# Nanobody variants against a HicB-like antitoxin

The target is a bacterial protein containing a HicB-like antitoxin domain.

Target sequence: MRYFIALVHKDRDSAFGISFPDLPAVFSAADEEEDLTACAIEALRLWAEDEILPMPSSYDEISSRQDIRTQLAEGAFLTRVPFIEDTTRTVRANVTFDKGMLEAIDKAAKERGLTRSAFLASAARKDIEAA

Starting nanobody (VHH), numbered sequentially along the chain: EVQLVESGGRLVRTGGSLRLSCAASGYIGKFYLMGWFRQAPGKEREVVAAIQVRFGSTWYADSVKGRFTISRDNAKNTVYLQMNSLKPEDTAVYYCARYDGATIKGTRPELYDYWGQGTQVTVSS

This is the structural model for those sequences.
């Protein structure tokens, strides 16, 4: 998992504008602050469809750039965006749960038409990407 | 209906300068991206620069970085491409494009919704 720095703009009557100093050709937006991370992750996935993601720059490297410092002075801010790289390779893992919790997991998975593994992966991704 | 009209393309000498304009008409969205693309004979259309019109964020292709500047005049609904230190390899038809959605790779021409007719730039040696 990697963390990319996003540059976020907002003025009084606009959506949040999202850009990535490490991926300057990628642009995104969110209507609400609570959607920032999800919209930013969607933009990174769009890039990754046919491009290799670069090694993320550190906060210090990005915040020291003159073009970024100018935008921060104008009211923009930086945030960290978690990104889980997708693969096609599945691996087996053994895990232990309290019996009552495992029964609740299996019930929730069944209600959603998911396997235990698919439900657990989906739930974990959601929590990880909520930052 | 959104319409884009490019202008300013002409013949210039190597090392010269030129400013292209892209006038937009029609609905101005809450959030949109404008881009300049170019296509030389026998080559694929390639991105040159892009600007997020509302917030002013810009991107430049490496081949033009430091020589070209994209800018905007929101009062006229116009985007400009200032081209300095022109080289023969900059010879192409230049197109303006617009995207009104939220998320885009600014480099991918197939994602843009609206295109101008193009303006020819020729750089002589």
């Amino acid at each position: 998992m990697r963390y990319f720095i996003a540059l976020v703009h907002k003025d009084r009557d606009s959506a949040f504008g999202i850009s990535f100093p490490d991926l300057p050709a990628v642009f995104s937006a969110a209507d609400e602050e609570e959607d920032l991370t999800a919209c930013a992750i969607e933009a990174l996935r769009l890039w990754a469809e046919d491009e290799i993601l670069p090694m993320p720059s550190s906060y210090d490297e990005i915040s020291s750039r003159q073009d970024i410092r100018t935008q921060l002075a104008e009211g923009a801010f930086l945030t960290r965006v978690p990104f889980i790289e997708d693969t096609t390779r599945t691996v087996r893992a053994n895990v232990t749960f309290d019996k009552g919790m495992l029964e609740a997991i299996d019930k929730a998975a069944k209600e959603r038409g998911l396997t235990r593994s698919a439900f657990l992966a989906s739930a974990a991704r959601k929590d990880i990407e909520a930052a | 209906e959104v319409q884009l009209v490019e202008s300013g393309g002409r013949l210039v000498r190597t090392g010269g300068s030129l400013r292209l304009s892209c006038a937009a008409s029609g609905y101005i969205g809450k959030f949109y991206l404008m881009g300049w693309f170019r296509q030389a004979p026998g080559k694929e259309r390639e991105v040159v620069a892009a600007i997020q019109v509302r917030f002013g964020s810009t991107w430049y292709a490496d081949s033009v970085k430091g020589r070209f500047t994209i800018s905007r005049d929101n009062a006229k609904n116009t985007v400009y491409l200032q081209m300095n230190s022109l080289k023969p390899e900059d010879t192409a038809v230049y197109y303006c494009a617009r995207y009104d959605g939220a998320t885009i790779k600014g480099t991918r021409p197939e994602l843009y919704d609206y295109w101008g007719q193009g303006t020819q730039v020729t750089v002589s040696s």

All structures and binding effects here are model predictions, and experiments might show something different.

## I104W

The CDR3 mutation I104W is computed to be unfavorable relative to the starting design. The binder's Ile104 forms a main-chain hydrogen bond with the backbone of target Phe27, whereas the Trp104 variant cannot be placed reliably on the target. Backbone pairing holds a residue close to its partner, so there may be too little room for an indole ring.

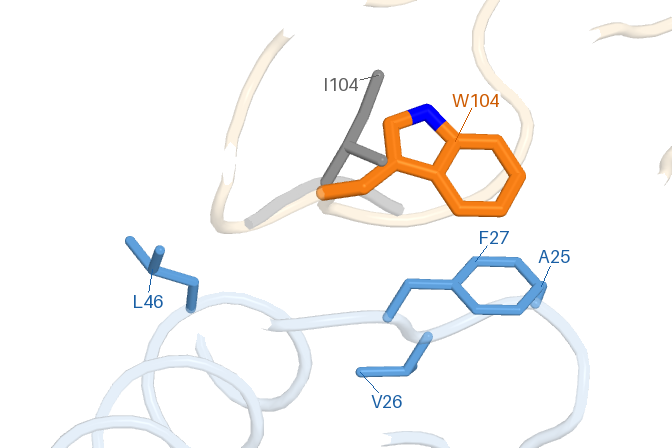
Close-up of I104W, with the old side chain in gray, the new one in orange, and target residues Ala25, Val26, Phe27 and Leu46 in blue. Here and below, any dashes link polar atoms that lie close in one sampled model; the text counts only contacts that most of the models share.

## W59R

With W59R in CDR2, computed binding goes down. The binder's Trp59 rests against Pro24 and Ala25 in a target loop, and no dependable binding geometry emerges for Arg59. A flexible, charged side chain is probably a poor match for this small nonpolar surface.

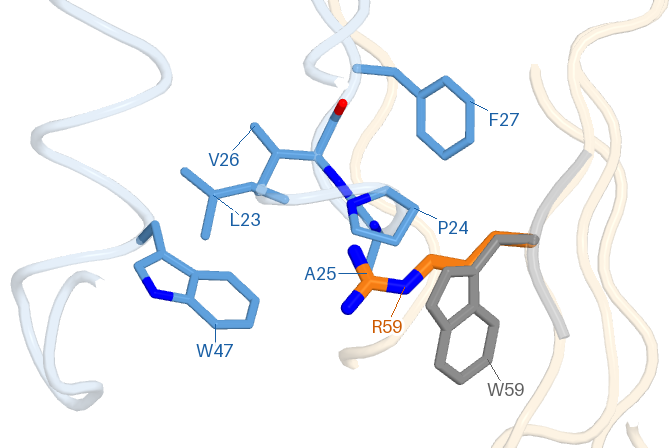
W59R laid onto the starting design's pose, near target Pro24, Ala25, Val26 and Phe27.

## R54G

The CDR2 variant R54G scores below the starting design. The binder's Arg54 lies against target Ser14, near the acidic Asp11 and Asp13. With glycine the modelled complex is uncertain, so the loss of positive charge and a looser CDR2 are only possible explanations.

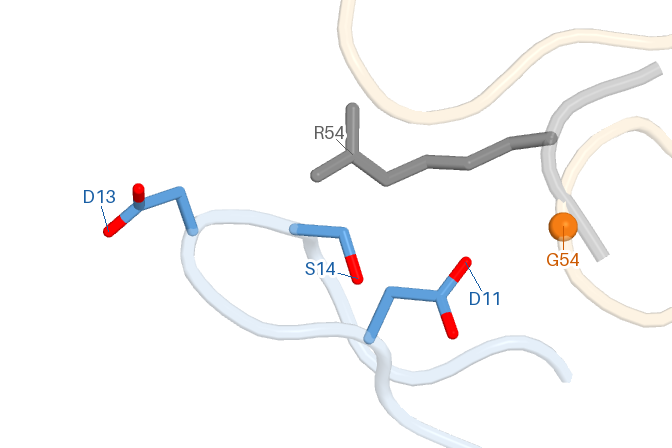
R54G beside target Asp11, Asp13 and Ser14.

## R54Y

Predicted affinity is also lower with R54Y. The variant has no well-defined pose to compare with the contact between Arg54 and target Ser14. Since both a tiny residue and a large neutral one fall short, arginine's charge may matter more than its bulk along this acidic stretch of the target.

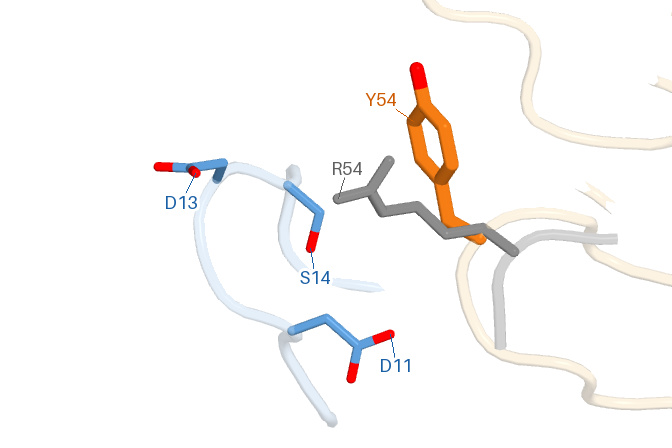
R54Y beside target Asp11, Asp13 and Ser14.

## G106Y

The CDR3 variant G106Y is predicted to bind more weakly, leaving the starting design as the best so far. The binder's Gly106 pairs its backbone with that of target Ala25. With tyrosine the binder's placement is unresolved, so the contacts cannot say what causes the drop.

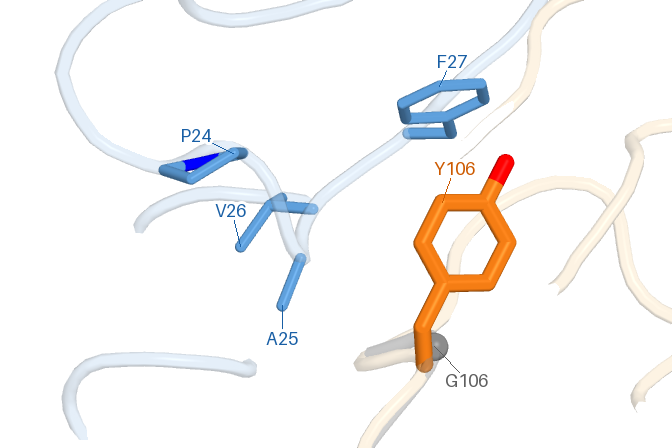
G106Y with target Pro24, Ala25, Val26 and Phe27.

## L33Y

L33Y, in CDR1, scores far above the starting design and is carried forward. Both Leu33 and Tyr33 lie against target Phe27, but tyrosine offers an aromatic partner for that ring. Nearby, the binder's Gln52 gains a hydrogen bond to the backbone of target Ser28, Lys30 settles against target Asp31, and Arg54 trades its contact with target Ser14 for a salt bridge to Asp13.

There are losses too: the binder's Phe55 leaves target His9, and Lys105 loses its hydrogen bond to the backbone of target Leu46. The larger ring plausibly fills the space beside Phe27 more fully and helps seat the neighboring loops.

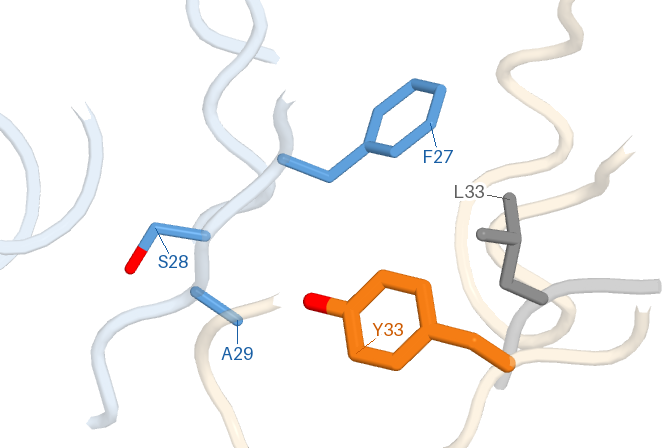
L33Y with target Phe27, Ser28 and Ala29.

## F55T

Adding F55T to the L33Y design sends computed binding sharply down. In CDR2, Phe55 covers target Asp11, Ala15, Phe16 and Gly17, while Thr55 reaches only His9 and Gly17. The binder's Arg54 also loses its salt bridges to target Asp11 and Asp13, and Lys105 no longer rests against target Glu51. Small strand residues such as alanine and glycine leave a shallow surface that suits a large hydrophobic group. Threonine is probably too short and polar to cover it and steady the adjacent arginine.

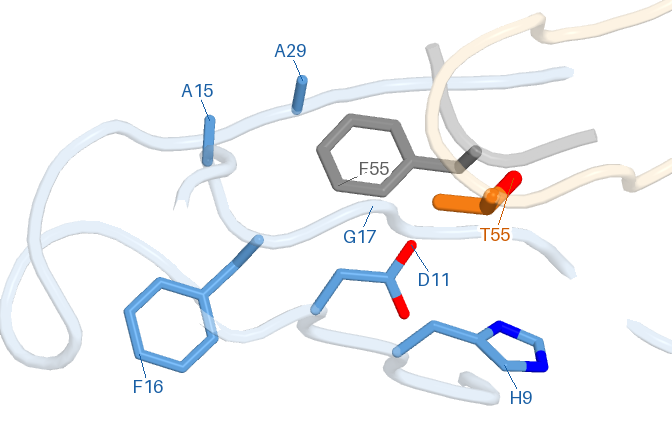
F55T with target His9, Asp11, Ala15, Phe16 and Gly17.

## G106F

G106F scores about level with the L33Y design and is not kept. Phe106 preserves the backbone hydrogen bond to target Ala25 and adds packing against Ala25 and Phe27, while the binder's Phe31 picks up target Ala30. The extra contacts bring no net predicted gain, but they show that this position can hold a ring. G106Y is modelled without Tyr33, so its different outcome cannot be assigned to the hydroxyl alone.

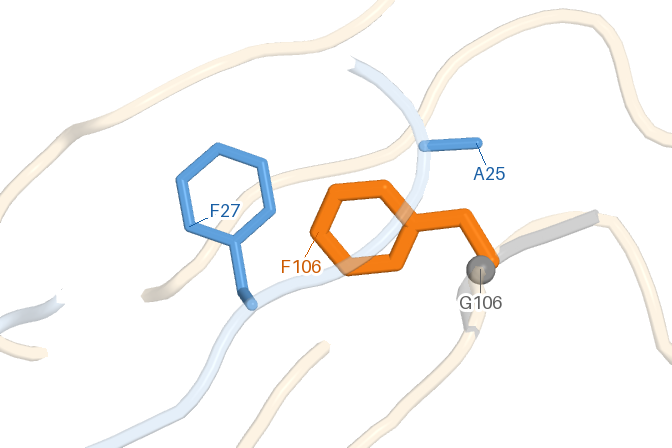
G106F beside target Ala25 and Phe27.

## K105V

The CDR3 variant K105V is predicted to bind more tightly and becomes the best design so far, carrying L33Y as well. Lys105 lies along Leu46 and Trp47 of a target helix and forms salt bridges with target Asp50 and Glu51. Val105 keeps the two hydrophobic contacts and gives up the charge pairs.

The binder's Arg108 loses its salt bridge to target Glu49 and gains hydrogen bonds to the backbone of Leu46 and Trp47. Binder Thr107 meets target Ala25, while Thr103 and Leu111 lose their packing against target Glu42 and Leu46, respectively. A compact nonpolar side chain seems to suit this patch, and the lysine's salt bridges may barely repay the cost of removing water from the charges.

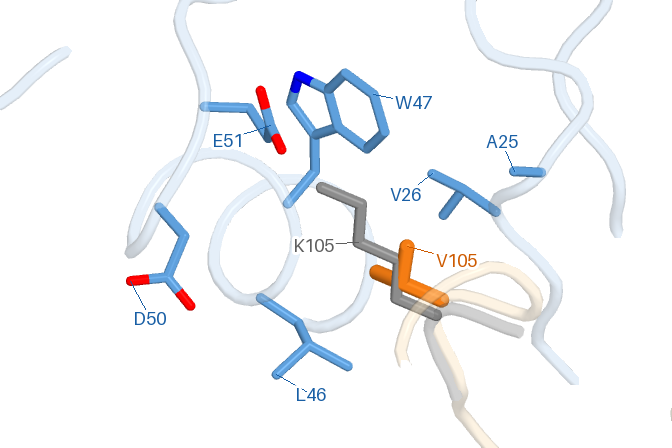
K105V with target Leu46, Trp47, Asp50 and Glu51.

## F31S

Predicted affinity is essentially unchanged by F31S in CDR1, so Phe31 stays. Its ring touches target Ala15, Ala29 and Asp31, whereas serine only grazes Ala29. The binder's Lys30, Arg54 and Phe55 gain contacts with target Ala15, Ser14 and Lys10, respectively, although Phe55 leaves Ala15 and Phe16, and binder Thr107 leaves target Ala25. The neighbors may compensate for the missing ring, or the ring may contribute little to begin with.

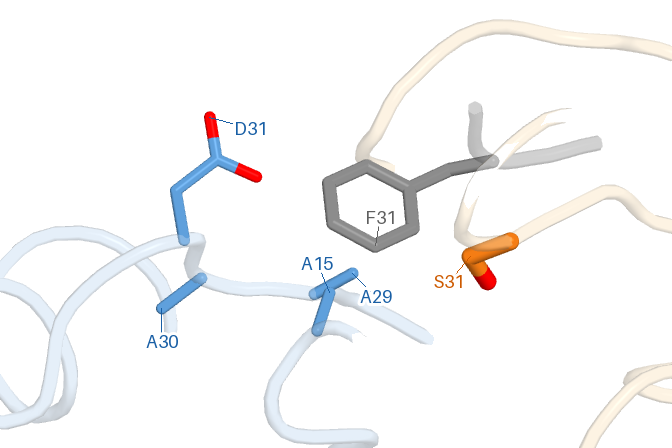
F31S with target Ala15, Ala29, Ala30 and Asp31.

## T107W

T107W in CDR3 is computed to be strongly unfavorable. Thr107 sits against target Ala25, while Trp107 contacts Phe27 instead. The binder's Val105 gains target Val26 and Ala43, but its Phe31 loses hold of target Ala15, Ala29 and Asp31. Losses in a different loop suggest that making room for the indole shifts the binder and lifts part of CDR1 off the target.

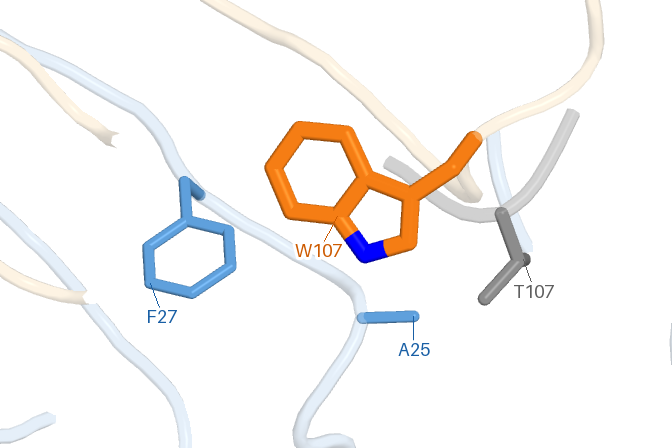
T107W beside target Ala25 and Phe27.

## G106V

With G106V, computed binding goes up, and the mutation joins L33Y and K105V in the best design so far. Val106 retains the backbone hydrogen bond to target Ala25 and adds side-chain contact with Ala25 and Phe27. The binder's Thr103 regains packing against target Glu42, while Ile104 and Thr107 lose theirs against target Phe27 and Ala25, respectively.

Phenylalanine reaches the same target residues without a gain, so contact alone does not explain the result. Valine's small, β-branched side chain may favor the extended shape used in backbone pairing, although each substitution at this position is made in a different background.

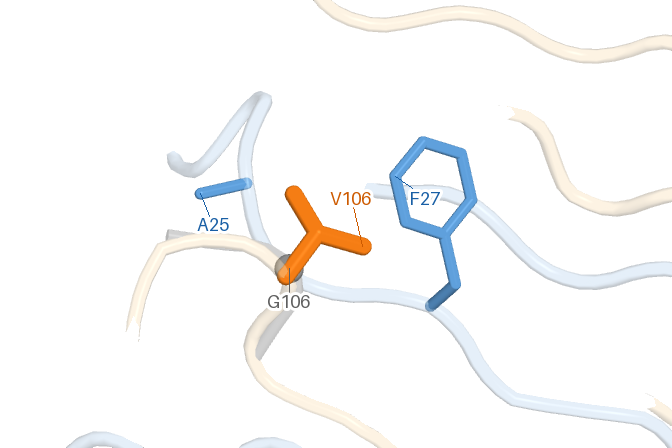
G106V beside target Ala25 and Phe27.

## K30N

The CDR1 variant K30N scores about the same as the best design so far and is set aside. Lys30 leans on target Asp31 and forms a salt bridge with it, whereas Asn30 makes no lasting contact with the target. The charge pair appears dispensable, perhaps because water competes well for both partners.

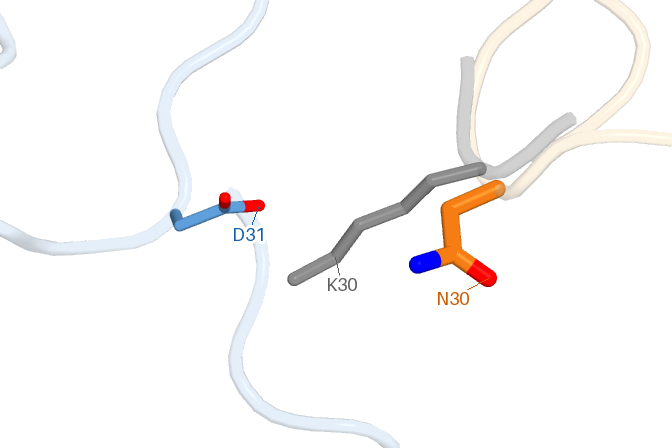
K30N beside target Asp31.

## R108K

R108K in CDR3 leaves computed binding about where it is, and Arg108 is retained. Arginine packs against target Asp50, forms a salt bridge with it, and donates hydrogen bonds to the backbone of target Leu46 and Trp47. Lysine keeps only the salt bridge. This suggests that the additional hydrogen bonds add little once a positive charge lies near Asp50.

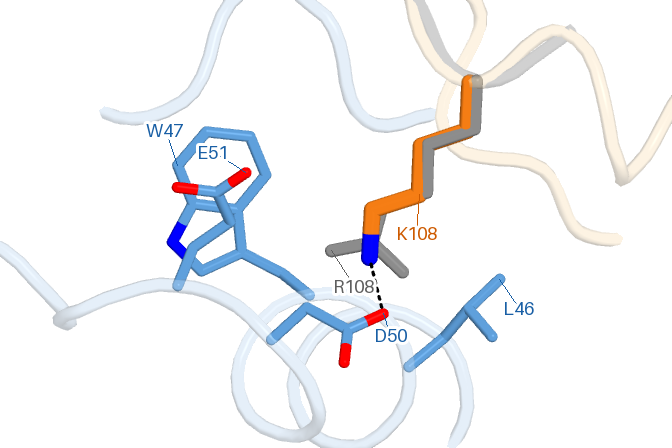
R108K with target Leu46, Trp47, Asp50 and Glu51.

## W59Q

W59Q is computed to be roughly neutral and is not carried forward. Trp59 now spans target Pro24, Ala25 and Phe27. Gln59 still reaches Pro24 and Phe27, and the binder's Thr107 takes up contact with Ala25. An aromatic ring therefore seems optional here. The drop with W59R could reflect arginine's charge or a less forgiving starting design.

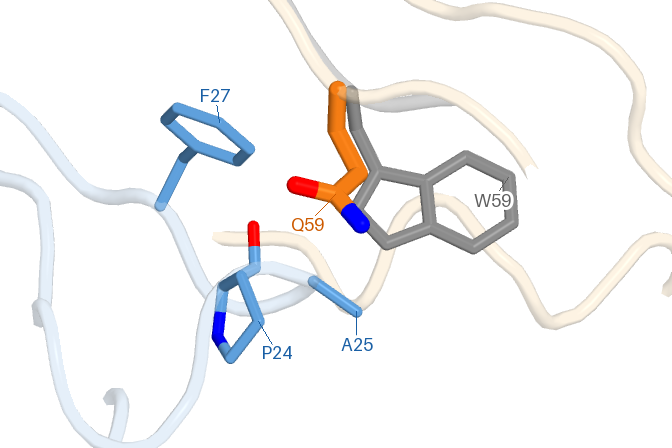
W59Q with target Pro24, Ala25 and Phe27.

## F55L

The F55L variant is predicted to bind about as tightly as the best design so far, which keeps Phe55. Of the ring's contacts with target Asp11, Ala15, Phe16 and Gly17, leucine retains only Ala15. The binder's Arg54 loses its salt bridge to target Asp11, and its Gln52 and Ala102 lose packing against target Phe27 and Ala29, respectively. These losses do not explain the level result. Compared with threonine, leucine may simply supply enough hydrophobic bulk.

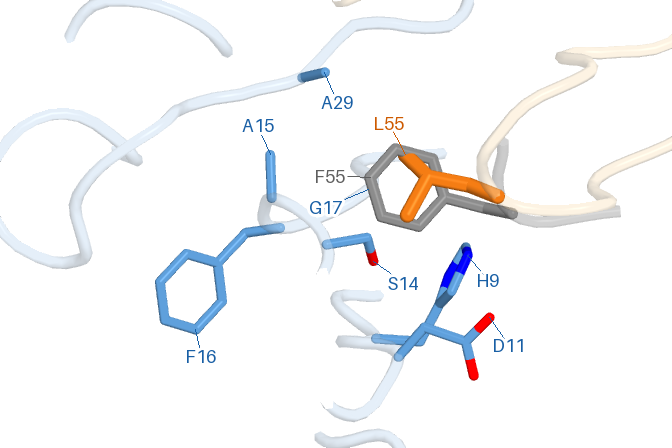
F55L with target Asp11, Ala15, Phe16, Gly17 and Ala29.

## S57V

S57V in CDR2 makes little difference to predicted affinity and is not adopted. Serine and valine both touch target Phe27. The binder's Phe31 gains target Gly17 and its Phe55 gains target Lys10, but Lys30 and Phe31 both part from target Asp31, breaking the salt bridge. The gains and losses may roughly cancel.

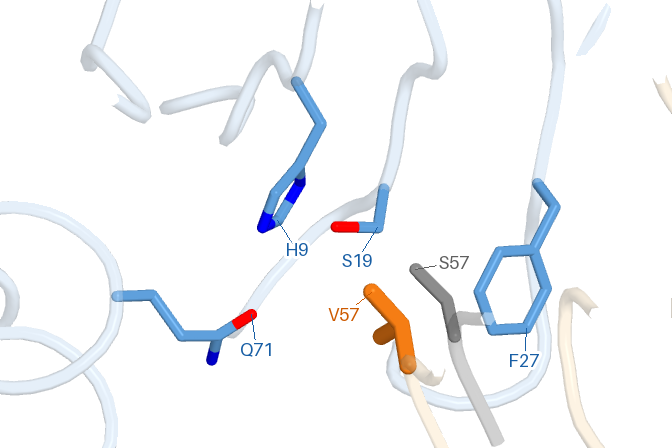
S57V with target His9, Ser19, Phe27 and Gln71.

## S57T

S57T scores on a par with the best design so far, so Ser57 remains. Threonine touches target Phe27 just as serine does, and no other contacts change. Together with S57V, this suggests that the position accepts small side chains whether or not they carry a hydroxyl.

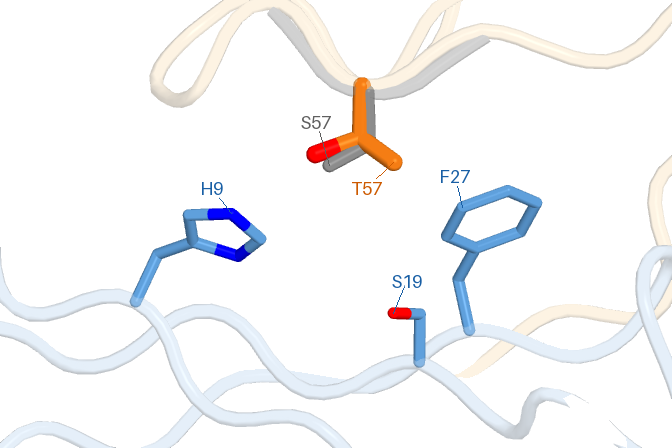
S57T with target His9, Ser19 and Phe27.

## L33Y, K105V and G106V together

The best design overall carries L33Y, K105V and G106V. It is predicted to bind far more tightly than the starting design, and its interface is modelled with confidence.

Final sequence: EVQLVESGGRLVRTGGSLRLSCAASGYIGKFYYMGWFRQAPGKEREVVAAIQVRFGSTWYADSVKGRFTISRDNAKNTVYLQMNSLKPEDTAVYYCARYDGATIVVTRPELYDYWGQGTQVTVSS

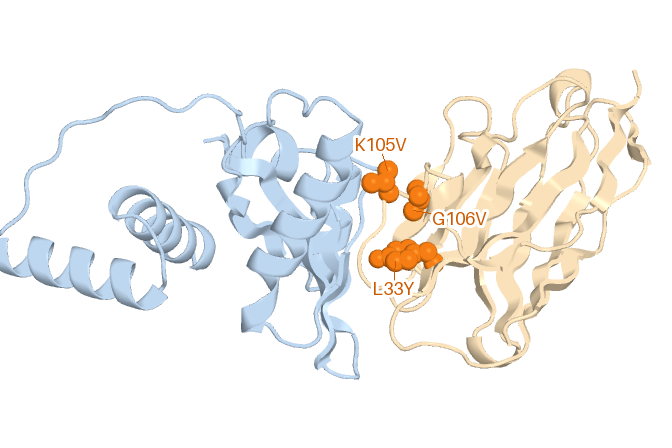
The whole final complex, with the target in pale blue, the binder in pale orange, and the side chains that differ from the start as orange spheres.

The predictions favor a binder that pairs its CDR3 backbone with the target and surrounds target Phe27 with side chains. Binder Ala102, Ile104 and Val106 hydrogen-bond to the main chain of target Ala29, Phe27 and Ala25, respectively. Tyrosine at binder position 33, against Phe27, gives the largest computed gain. Compact hydrophobic residues are favored at 105, facing target Leu46 and Trp47, and at 106, facing Ala25 and Phe27.

In CDR2, the predictions favor a sizable hydrophobic residue at 55, either phenylalanine or leucine, and arginine at 54 near target Asp11 and Asp13. Arginine and lysine serve about equally at binder position 108, opposite target Asp50. Positions 30, 31 and 57 tolerate the substitutions tried, and 59 accepts glutamine.

The changes to avoid, by these predictions, are tryptophan at binder position 104 or 107 and threonine at 55. At least in the starting background, glycine or tyrosine at 54, arginine at 59 and tyrosine at 106 are also disfavored.